Antibody Fv variants against a crustacean hexosyltransferase

An arginine near the end of a helix was the most distinctive residue of this site, touched by both chains of the starting antibody Fv. The target was a hexosyltransferase from Crustacea, possibly a single domain of it. Every structure and binding outcome described here was computed, and none was measured.

Target sequence: MEVRVLCWVMTQPKNHESKARHIKATWGRRCNILLFMSSVNDSSLPAIALPVGEGREHLWEKTREAFRYIYQRHFQDADWFFKADDDT

Starting design: VH: QVQLQQSGPGLVKPSQTLSLTCGISGDSINKIHTEWNWLRQSPSRGLEWLGRTYYFEGFDNDYAVSMKSRITINPDTSRNQFSLQLNSVTPEDTAVYYCARVAASKRRGRRFRAVVWGRGTLVTVSS VL: QSVLTQPPSASGTPGQRVTISCSGSSSNIGTYYVNWYQQVPGKPPKLLIYYNNNRPSGVSDRFSGSKSGTSASLAISGLQSEDEADYYCEAKDSSNLEEVFGGGTKLTVL

Structure prediction before any mutation:
């Protein structure tokens, strides 16, 4: 029986081409599904635009919206759900 | 046991709105981990997924890219049903339309999927 | 034209093993589970295999599914006349999280 992992990575637009891209090329390869949670869509990552602003003052709200997106749309897609930040 | 009852007109004129309803018995539309889908099937395009609605602290929808500009799916908790509206129809929208319930559950680390289909409604789009 | 590619037809004689292929891409089969449906003419599809290789209650163990890379396969062993039907593969796609289907395979039992 295959154990599937969904990794969801908190990121932001300024980090898409640096930190997020690096994660995708390295340890993100071990995830069966890899999603980047951002405020701007980027289909090449992929990055998901959440309805919150960027900045530390929005971090809790952004994390909650990321969790809601994952739980609502991906409940069936994996056995384990791993949260990370883009500086892990 | 979950059952789906489809209703709606079988004939729609071009440029009008196709409107169908799927009633639910044996389950609630606002149940988590349950997706309420509309699909259609025609000889030329086969089986196509149109969209879904689902509940988690409110309803959200996903629509097929090809349908996104014309489609609306509306959940109705008070009537325990969900509807399909497809605007600006053409004869190419002629098909058998299905609603379907897809439910997910996890038990002792195993994932389960249950699917219930409506009986289908033939909708013909012609003048 | 369907997003997932299936042969339009397949055939076999009673007792034989038949496989039906389903080819997709990294955005669908390469990322998400594959489900299979059986459809007898005049009826809605019926779930046959879910999450690549699981059978719902009431589906014969003659049916099995597998997935490798961006392709999936449905196998039917001990072919019987009632297996004559259309078979569809399905998966979620990263684009808008939509469900995509194969074009269907008409199985004929000779």
């Amino acid at each position: 029986m295959e154990v599937r992992v969904l990794c969801w990575v908190m990121t932001q637009p300024k980090n898409h081409e640096s930190k997020a891209r690096h994660i995708k090329a390295t340890w993100g390869r071990r995830c069966n599904i890899l999603l980047f949670m951002s405020s701007v869509n980027d289909s090449s990552l992929p990055a998901i635009a959440l309805p919150v602003g960027e900045g530390r003052e929005h971090l809790w709200e952004k994390t909650r919206e990321a969790f809601r997106y994952i739980y609502q749309r991906h409940f069936q897609d994996a056995d384990w759900f791993f949260k990370a930040d883009d500086d892990t | 046991q979950v059952q789906l009852q489809q209703s709606g007109p079988g004939l729609v004129k071009p440029s009008q709105t196709l409107s169908l309803t799927c009633g639910i018995s044996g389950d609630s539309i606002n149940k988590i981990h349950t997706e309420w889908n509309w699909l259609r099937q025609s000889p030329s395009r086969g089986l196509e997924w149109l969209g879904r609605t689902y509940y988690f602290e409110g309803f959200d929808n996903d629509y097929a890219v090809s349908m996104k500009s014309r489609i609306t799916i509306n959940p109705d908790t008070s009537r325990n049903q969900f509807s399909l509206q497809l605007n600006s129809v053409t004869p190419e929208d002629t098909a058998v339309y299905y609603c379907a319930r897809v439910a997910a559950s996890k038990r002792r680390g195993r994932r389960f999927r249950a699917v219930v289909w409506g009986r289908g409604t033939l909708v013909t789009v012609s003048s | 034209q369907s997003v997932l590619t299936q042969p339009p037809s397949a055939s076999g004689t009673p007792g034989q093993r038949v496989t039906i292929s389903c080819s997709g891409s990294s955005s669908n089969i390469g990322t998400y589970y594959v489900n299979w449906y059986q459809q007898v003419p005049g009826k809605p599809p019926k779930l046959l295999i879910y999450y690549n290789n699981n059978r719902p209650s009431g589906v014969s163990d003659r049916f099995s599914g597998s997935k490798s890379g961006t392709s999936a396969s449905l196998a039917i062993s001990g072919l019987q006349s009632e297996d004559e039907a259309d078979y569809y593969c399905e998966a979620k796609d990263s684009s808008n999280l939509e469900e995509v289907f194969g074009g269907g395979t008409k199985l004929t039992v000779l």

Residues are numbered sequentially along each chain, not by an antibody convention. The arginine was target R73, which formed salt bridges with heavy-chain D60 and D62. The heavy chain covered the target helix around R68, Y71 and Q72, while its CDR-H3 reached F75, Q76 and D79 in the following loop. The light chain met target R4, I33, H74 and D77. Each variant was made from, and compared with, the best design at that point, called the incumbent.

The first variant changed E to D at heavy-chain position 57, in CDR-H2, where the glutamate only grazed target R68. It scored level with the starting design, which remained the incumbent. The aspartate formed a salt bridge with R68. Heavy-chain D60 already paired with that arginine, so another acid may have had little to add.

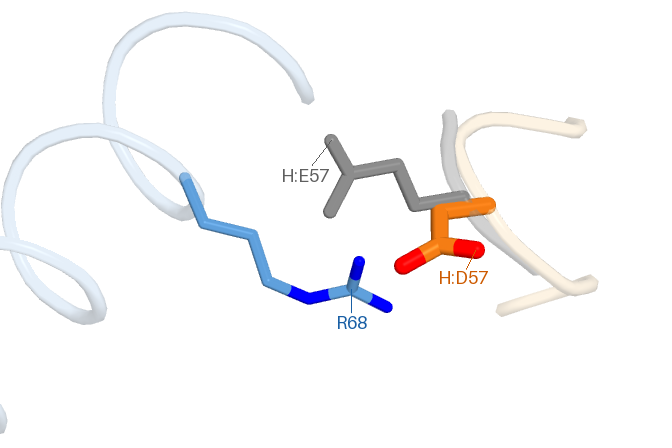
E to D at heavy-chain position 57 beside target R68, with the old side chain in gray, the new one in orange and target residues in blue. Throughout, dashed lines are the polar contacts of just the one model drawn; a bond that most other predictions lack is treated as absent in the text.

Next came Y to L at heavy-chain position 54, also in CDR-H2. The tyrosine lay against target Q72 and R73 and hydrogen-bonded to R73. The calculation favored the change, and this variant became the incumbent. Leucine stayed against both residues, giving up the bond to R73 and making a backbone hydrogen bond to Q72. Elsewhere, heavy-chain E57 gained a salt bridge with target R64 and heavy-chain R111 reached target Q76, while heavy-chain A104 left target F75. A smaller hydrophobic side chain may have let the loop settle better against the helix.

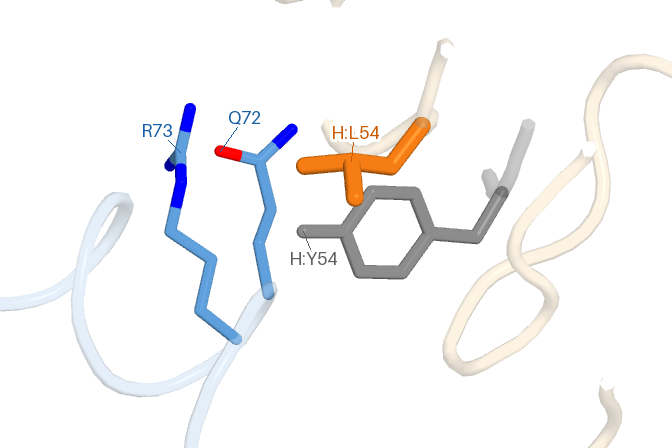
Y to L at heavy-chain position 54, with target Q72 and R73.

A paired variant combined A to V at heavy-chain position 104, in CDR-H3, with Y to F at light-chain position 51, in CDR-L2. Both old residues rested on target Q76. The prediction hardly moved, and neither change was kept. Valine touched target F75 as well as Q76, phenylalanine stayed on Q76, and heavy-chain R113 gained a hydrogen bond to Q76. The contacts did not explain why these additions brought no benefit.

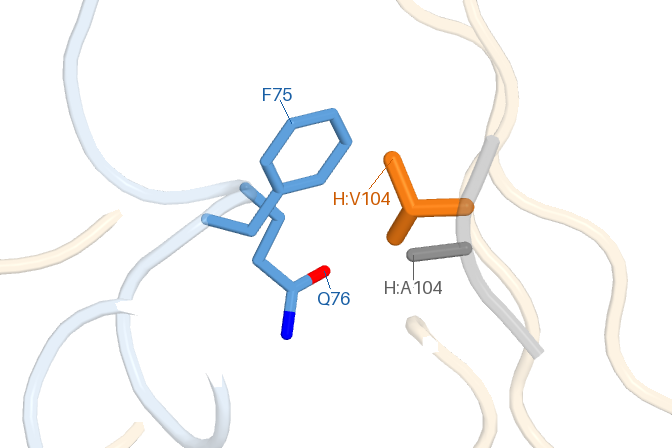
A to V at heavy-chain position 104, with target F75 and Q76.

Another variant changed L to I at heavy-chain position 54, where leucine contacted target Q72 and R73 and made the backbone bond to Q72. It scored below the incumbent, so leucine stayed. Isoleucine touched the same residues but lacked the backbone bond, although heavy-chain D60 picked up a hydrogen bond to Q72. Isoleucine branches closer to the backbone, which may have disturbed the local fit. Shape seemed to matter here beyond hydrophobicity alone.

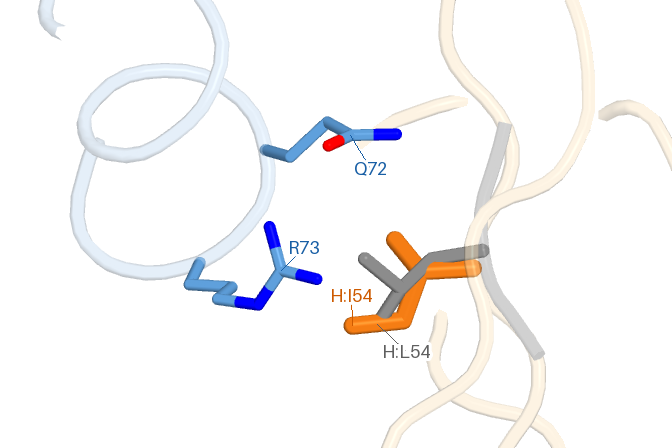
L to I at heavy-chain position 54, with target Q72 and R73.

Two heavy-chain changes then came together: E to F at position 35, in CDR-H1, and G to R at position 58, in CDR-H2. The glutamate had no consistent contact with the target, and the glycine only brushed target R68 and Q72. The result was a predicted gain, and both changes were carried forward. Phenylalanine lay against target R73. The new arginine formed a salt bridge with target E65 and lay along R68 despite their shared charge, while light-chain L97 lost contact with target H74. An aromatic ring suits an arginine neighbor, and the salt bridge extended the interface along the helix, so either change or both could have been responsible.

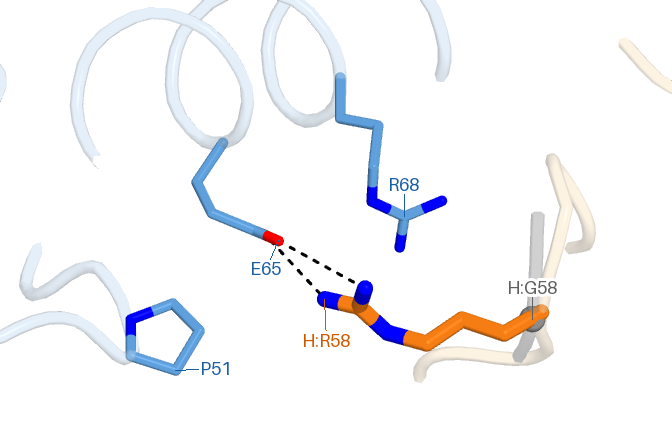
G to R at heavy-chain position 58, with target P51, E65 and R68.

In CDR-L1, Y to W at light-chain position 32 replaced a ring that sat against target I33, H74 and D77. The change was expected to help, and the variant became the incumbent. Tryptophan contacted the same residues, and its larger ring probably covered them more fully. Heavy-chain H33 gained a hydrogen bond to the target Y71 backbone and contact with Q72, and the backbone bond from heavy-chain L54 to Q72, which had lapsed, returned. Light-chain Y51 left target Q76, and light-chain K92 lost its bonds to target R73 and D77. Some of the benefit may therefore have come from a wider resettling of the interface.

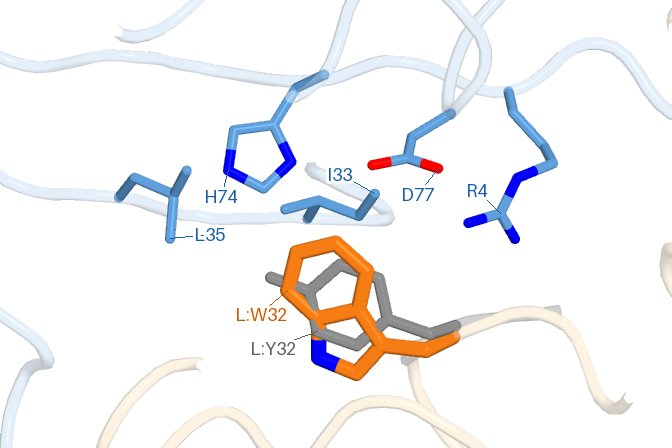
Y to W at light-chain position 32, with target R4, I33, L35, H74 and D77.

The next variant joined R to G at heavy-chain position 58 with S to A at light-chain position 94, in CDR-L3. The arginine had paired with target E65 and lain along R68, and the serine had rested on target P46. The calculation disfavored the pair, and the incumbent stood. Glycine only skimmed target R68 and Q72, and alanine scarcely reached P46. Light-chain L97 also lost P46, while contact with target Q72 passed from heavy-chain H33 to heavy-chain D60. Removing the E65 salt bridge was a plausible cause, but could not be separated from the loosening at P46.

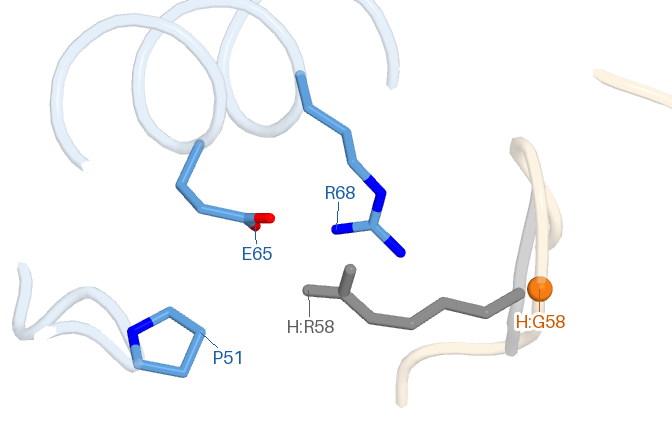
R to G at heavy-chain position 58, with target P51, E65 and R68.

Y to K at light-chain position 33, in CDR-L1, replaced a tyrosine that leaned on target R4 and hydrogen-bonded to it. The variant scored about the same and was not kept. Lysine put a positive charge near R4. Heavy-chain K106 lost its contacts with target F75 and A78, while heavy-chain A104 reached F75 and heavy-chain S105 made a backbone bond to target Q76. These shifts may have offset one another.

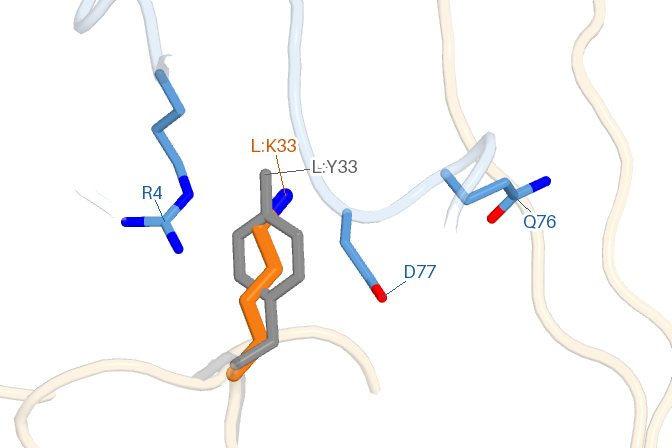
Y to K at light-chain position 33, with target R4, Q76 and D77.

Y to D at light-chain position 33 was then tried with R to W at heavy-chain position 52, in CDR-H2. The tyrosine had engaged target R4, and the arginine had sat near the like charge of target R73. There was no clear predicted difference, and both old residues stayed. Tryptophan found no lasting target contact, aspartate lay near the negative charge of target D77, and heavy-chain R111 lost its salt bridge with target D79. One repulsion may have been traded for another, or neither position may have mattered much.

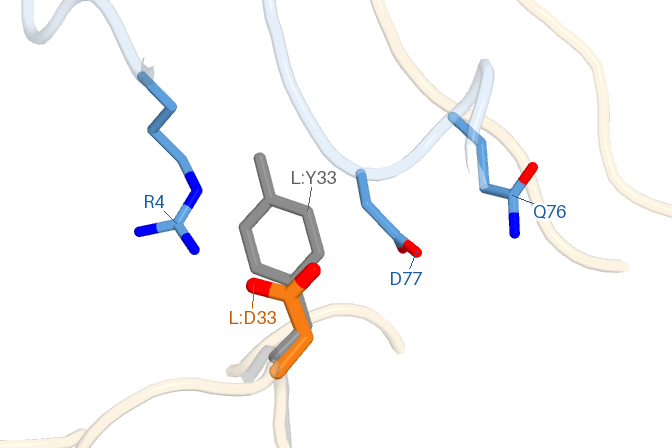
Y to D at light-chain position 33, with target R4, Q76 and D77.

In CDR-H3, R to D at heavy-chain position 111 reversed a charge. The arginine had formed a salt bridge with target D79, touched A78 and hydrogen-bonded to the backbone of Q76 and A78. The calculation was indifferent, and the incumbent was retained. Aspartate merely rested on Q76, and heavy-chain K106 lost its bonds to the target backbone. New hydrogen bonds to Q76 from heavy-chain S105 and light-chain Y51 may have compensated, or the original polar contacts may have been worth little in competition with water.

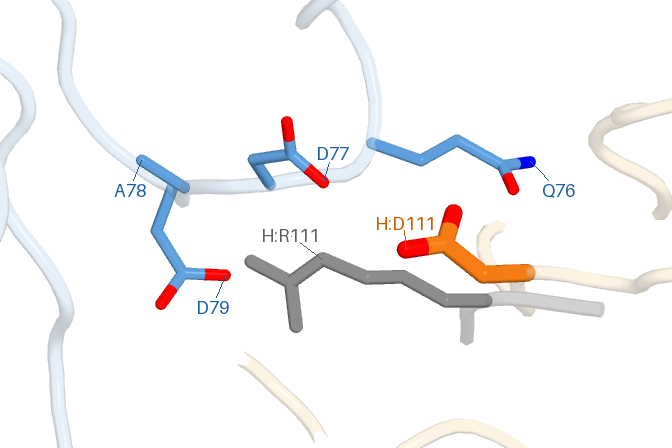
R to D at heavy-chain position 111, with target Q76, D77, A78 and D79.

F to H at heavy-chain position 35 exchanged the ring lying against target R73. It scored on a par with the incumbent, and phenylalanine stayed. Histidine kept the R73 contact and added a hydrogen bond to the target Q72 backbone, while heavy-chain H33 lost contact with Q72. Either flat ring seemed able to occupy this space.

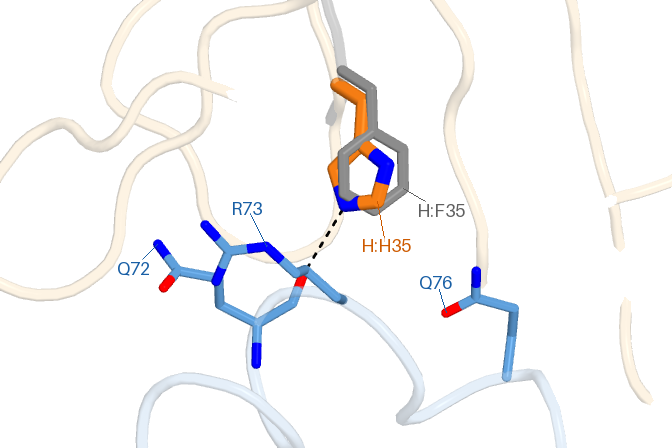
F to H at heavy-chain position 35, with target Q72, R73 and Q76.

D to N at heavy-chain position 60, in CDR-H2, neutralized an acid that bridged target R68 and R73. The change was expected neither to help nor to hurt and was not adopted. Asparagine gave up the salt bridges and instead touched and hydrogen-bonded to target Q72. That bond may have made up the difference, particularly with heavy-chain D62 still available to pair with R73.

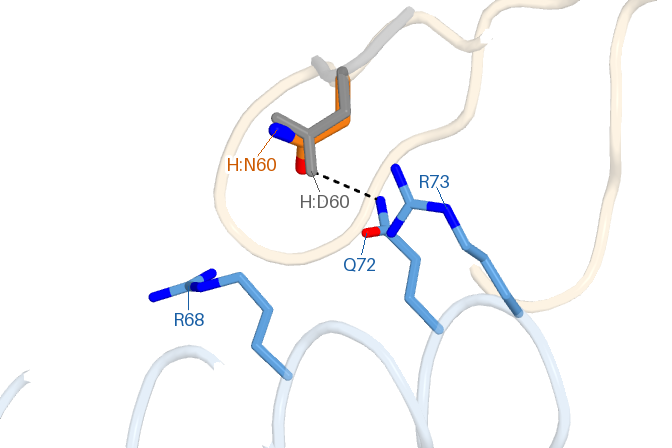
D to N at heavy-chain position 60, with target R68, Q72 and R73.

A to G at heavy-chain position 104 removed the methyl group of a residue resting on target Q76. The prediction was essentially unchanged, and alanine remained. Glycine hardly reached Q76, and heavy-chain K106 lost its hydrogen bonds to the backbone of target F75 and A78. Together with the earlier valine-containing variant, this suggested that the position was insensitive to modest differences in size.

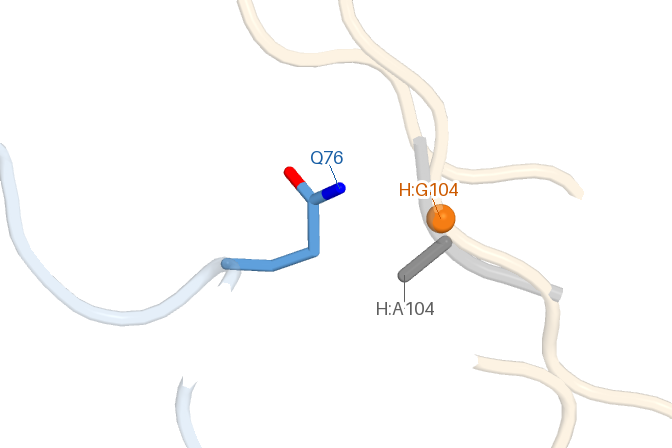
A to G at heavy-chain position 104, with target Q76.

R to K at heavy-chain position 111 preserved the charge of the residue that engaged target Q76, A78 and D79. It produced neither a predicted gain nor a loss, so arginine stayed. Lysine kept the D79 salt bridge and the bond to the Q76 backbone, but lay against Q76 and left A78. Heavy-chain S105 gained a hydrogen bond to the target, while heavy-chain K106 and light-chain Y33 lost theirs. Since aspartate had fared similarly, charge at this position appeared unimportant.

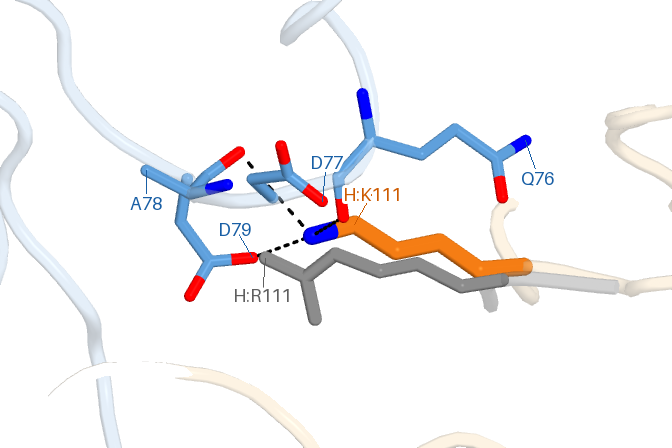
R to K at heavy-chain position 111, with target Q76, D77, A78 and D79.

In CDR-L3, S to T at light-chain position 95 altered a residue in only glancing contact with target S43 and P46. The variant scored level with the incumbent and was set aside. Threonine was just as marginal a contact, and light-chain L97 lost P46. The position probably lay too near the rim for an added methyl group to matter.

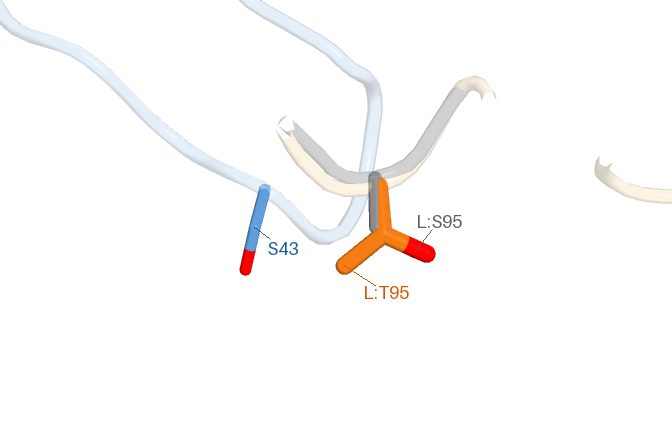
S to T at light-chain position 95, with target S43.

The best design overall carried the heavy-chain changes E to F at position 35, Y to L at position 54 and G to R at position 58, along with Y to W at light-chain position 32. It scored far above the starting design, and its interface was predicted with confidence.

Final design: VH: QVQLQQSGPGLVKPSQTLSLTCGISGDSINKIHTFWNWLRQSPSRGLEWLGRTLYFERFDNDYAVSMKSRITINPDTSRNQFSLQLNSVTPEDTAVYYCARVAASKRRGRRFRAVVWGRGTLVTVSS VL: QSVLTQPPSASGTPGQRVTISCSGSSSNIGTWYVNWYQQVPGKPPKLLIYYNNNRPSGVSDRFSGSKSGTSASLAISGLQSEDEADYYCEAKDSSNLEEVFGGGTKLTVL

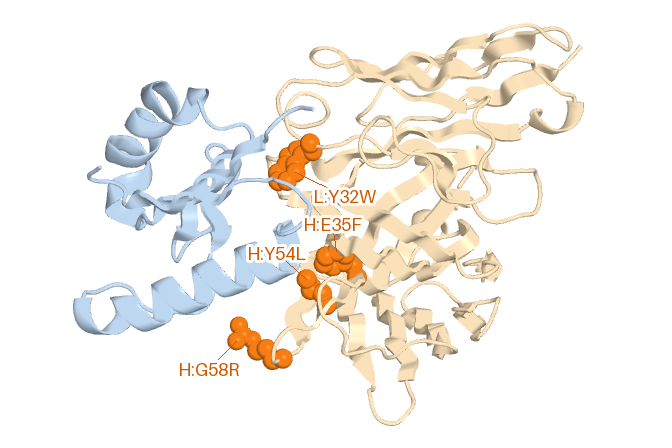
The whole final complex, with the target in pale blue, the binder in pale orange and side chains that differ from the start as orange spheres.

The predictions favored close fit in two places: the target helix from R64 to R73, and the patch formed by target I33, H74 and D77. The clearest preferences, each shown by single changes, were leucine over tyrosine or isoleucine at heavy-chain position 54, against target Q72 and R73, and tryptophan over tyrosine at light-chain position 32, on the patch. They also favored a ring at heavy-chain position 35 against target R73, either phenylalanine or histidine, together with arginine at heavy-chain position 58 reaching target E65, although the shares of those two were never separated. Heavy-chain H33, F56 and D62 also contacted the helix in the final model, but were not varied.

Polar contacts alone were a poor guide to predicted binding. Heavy-chain position 57 accepted either acid and position 60 an acid or its amide, while the changes tried at heavy-chain positions 104 and 111 and light-chain positions 33 and 95 made little difference. What the predictions argued against was beta-branched isoleucine at heavy-chain position 54, and trimming heavy-chain R58 and light-chain S94 together, which withdrew the binder's side chains from target E65 and P46.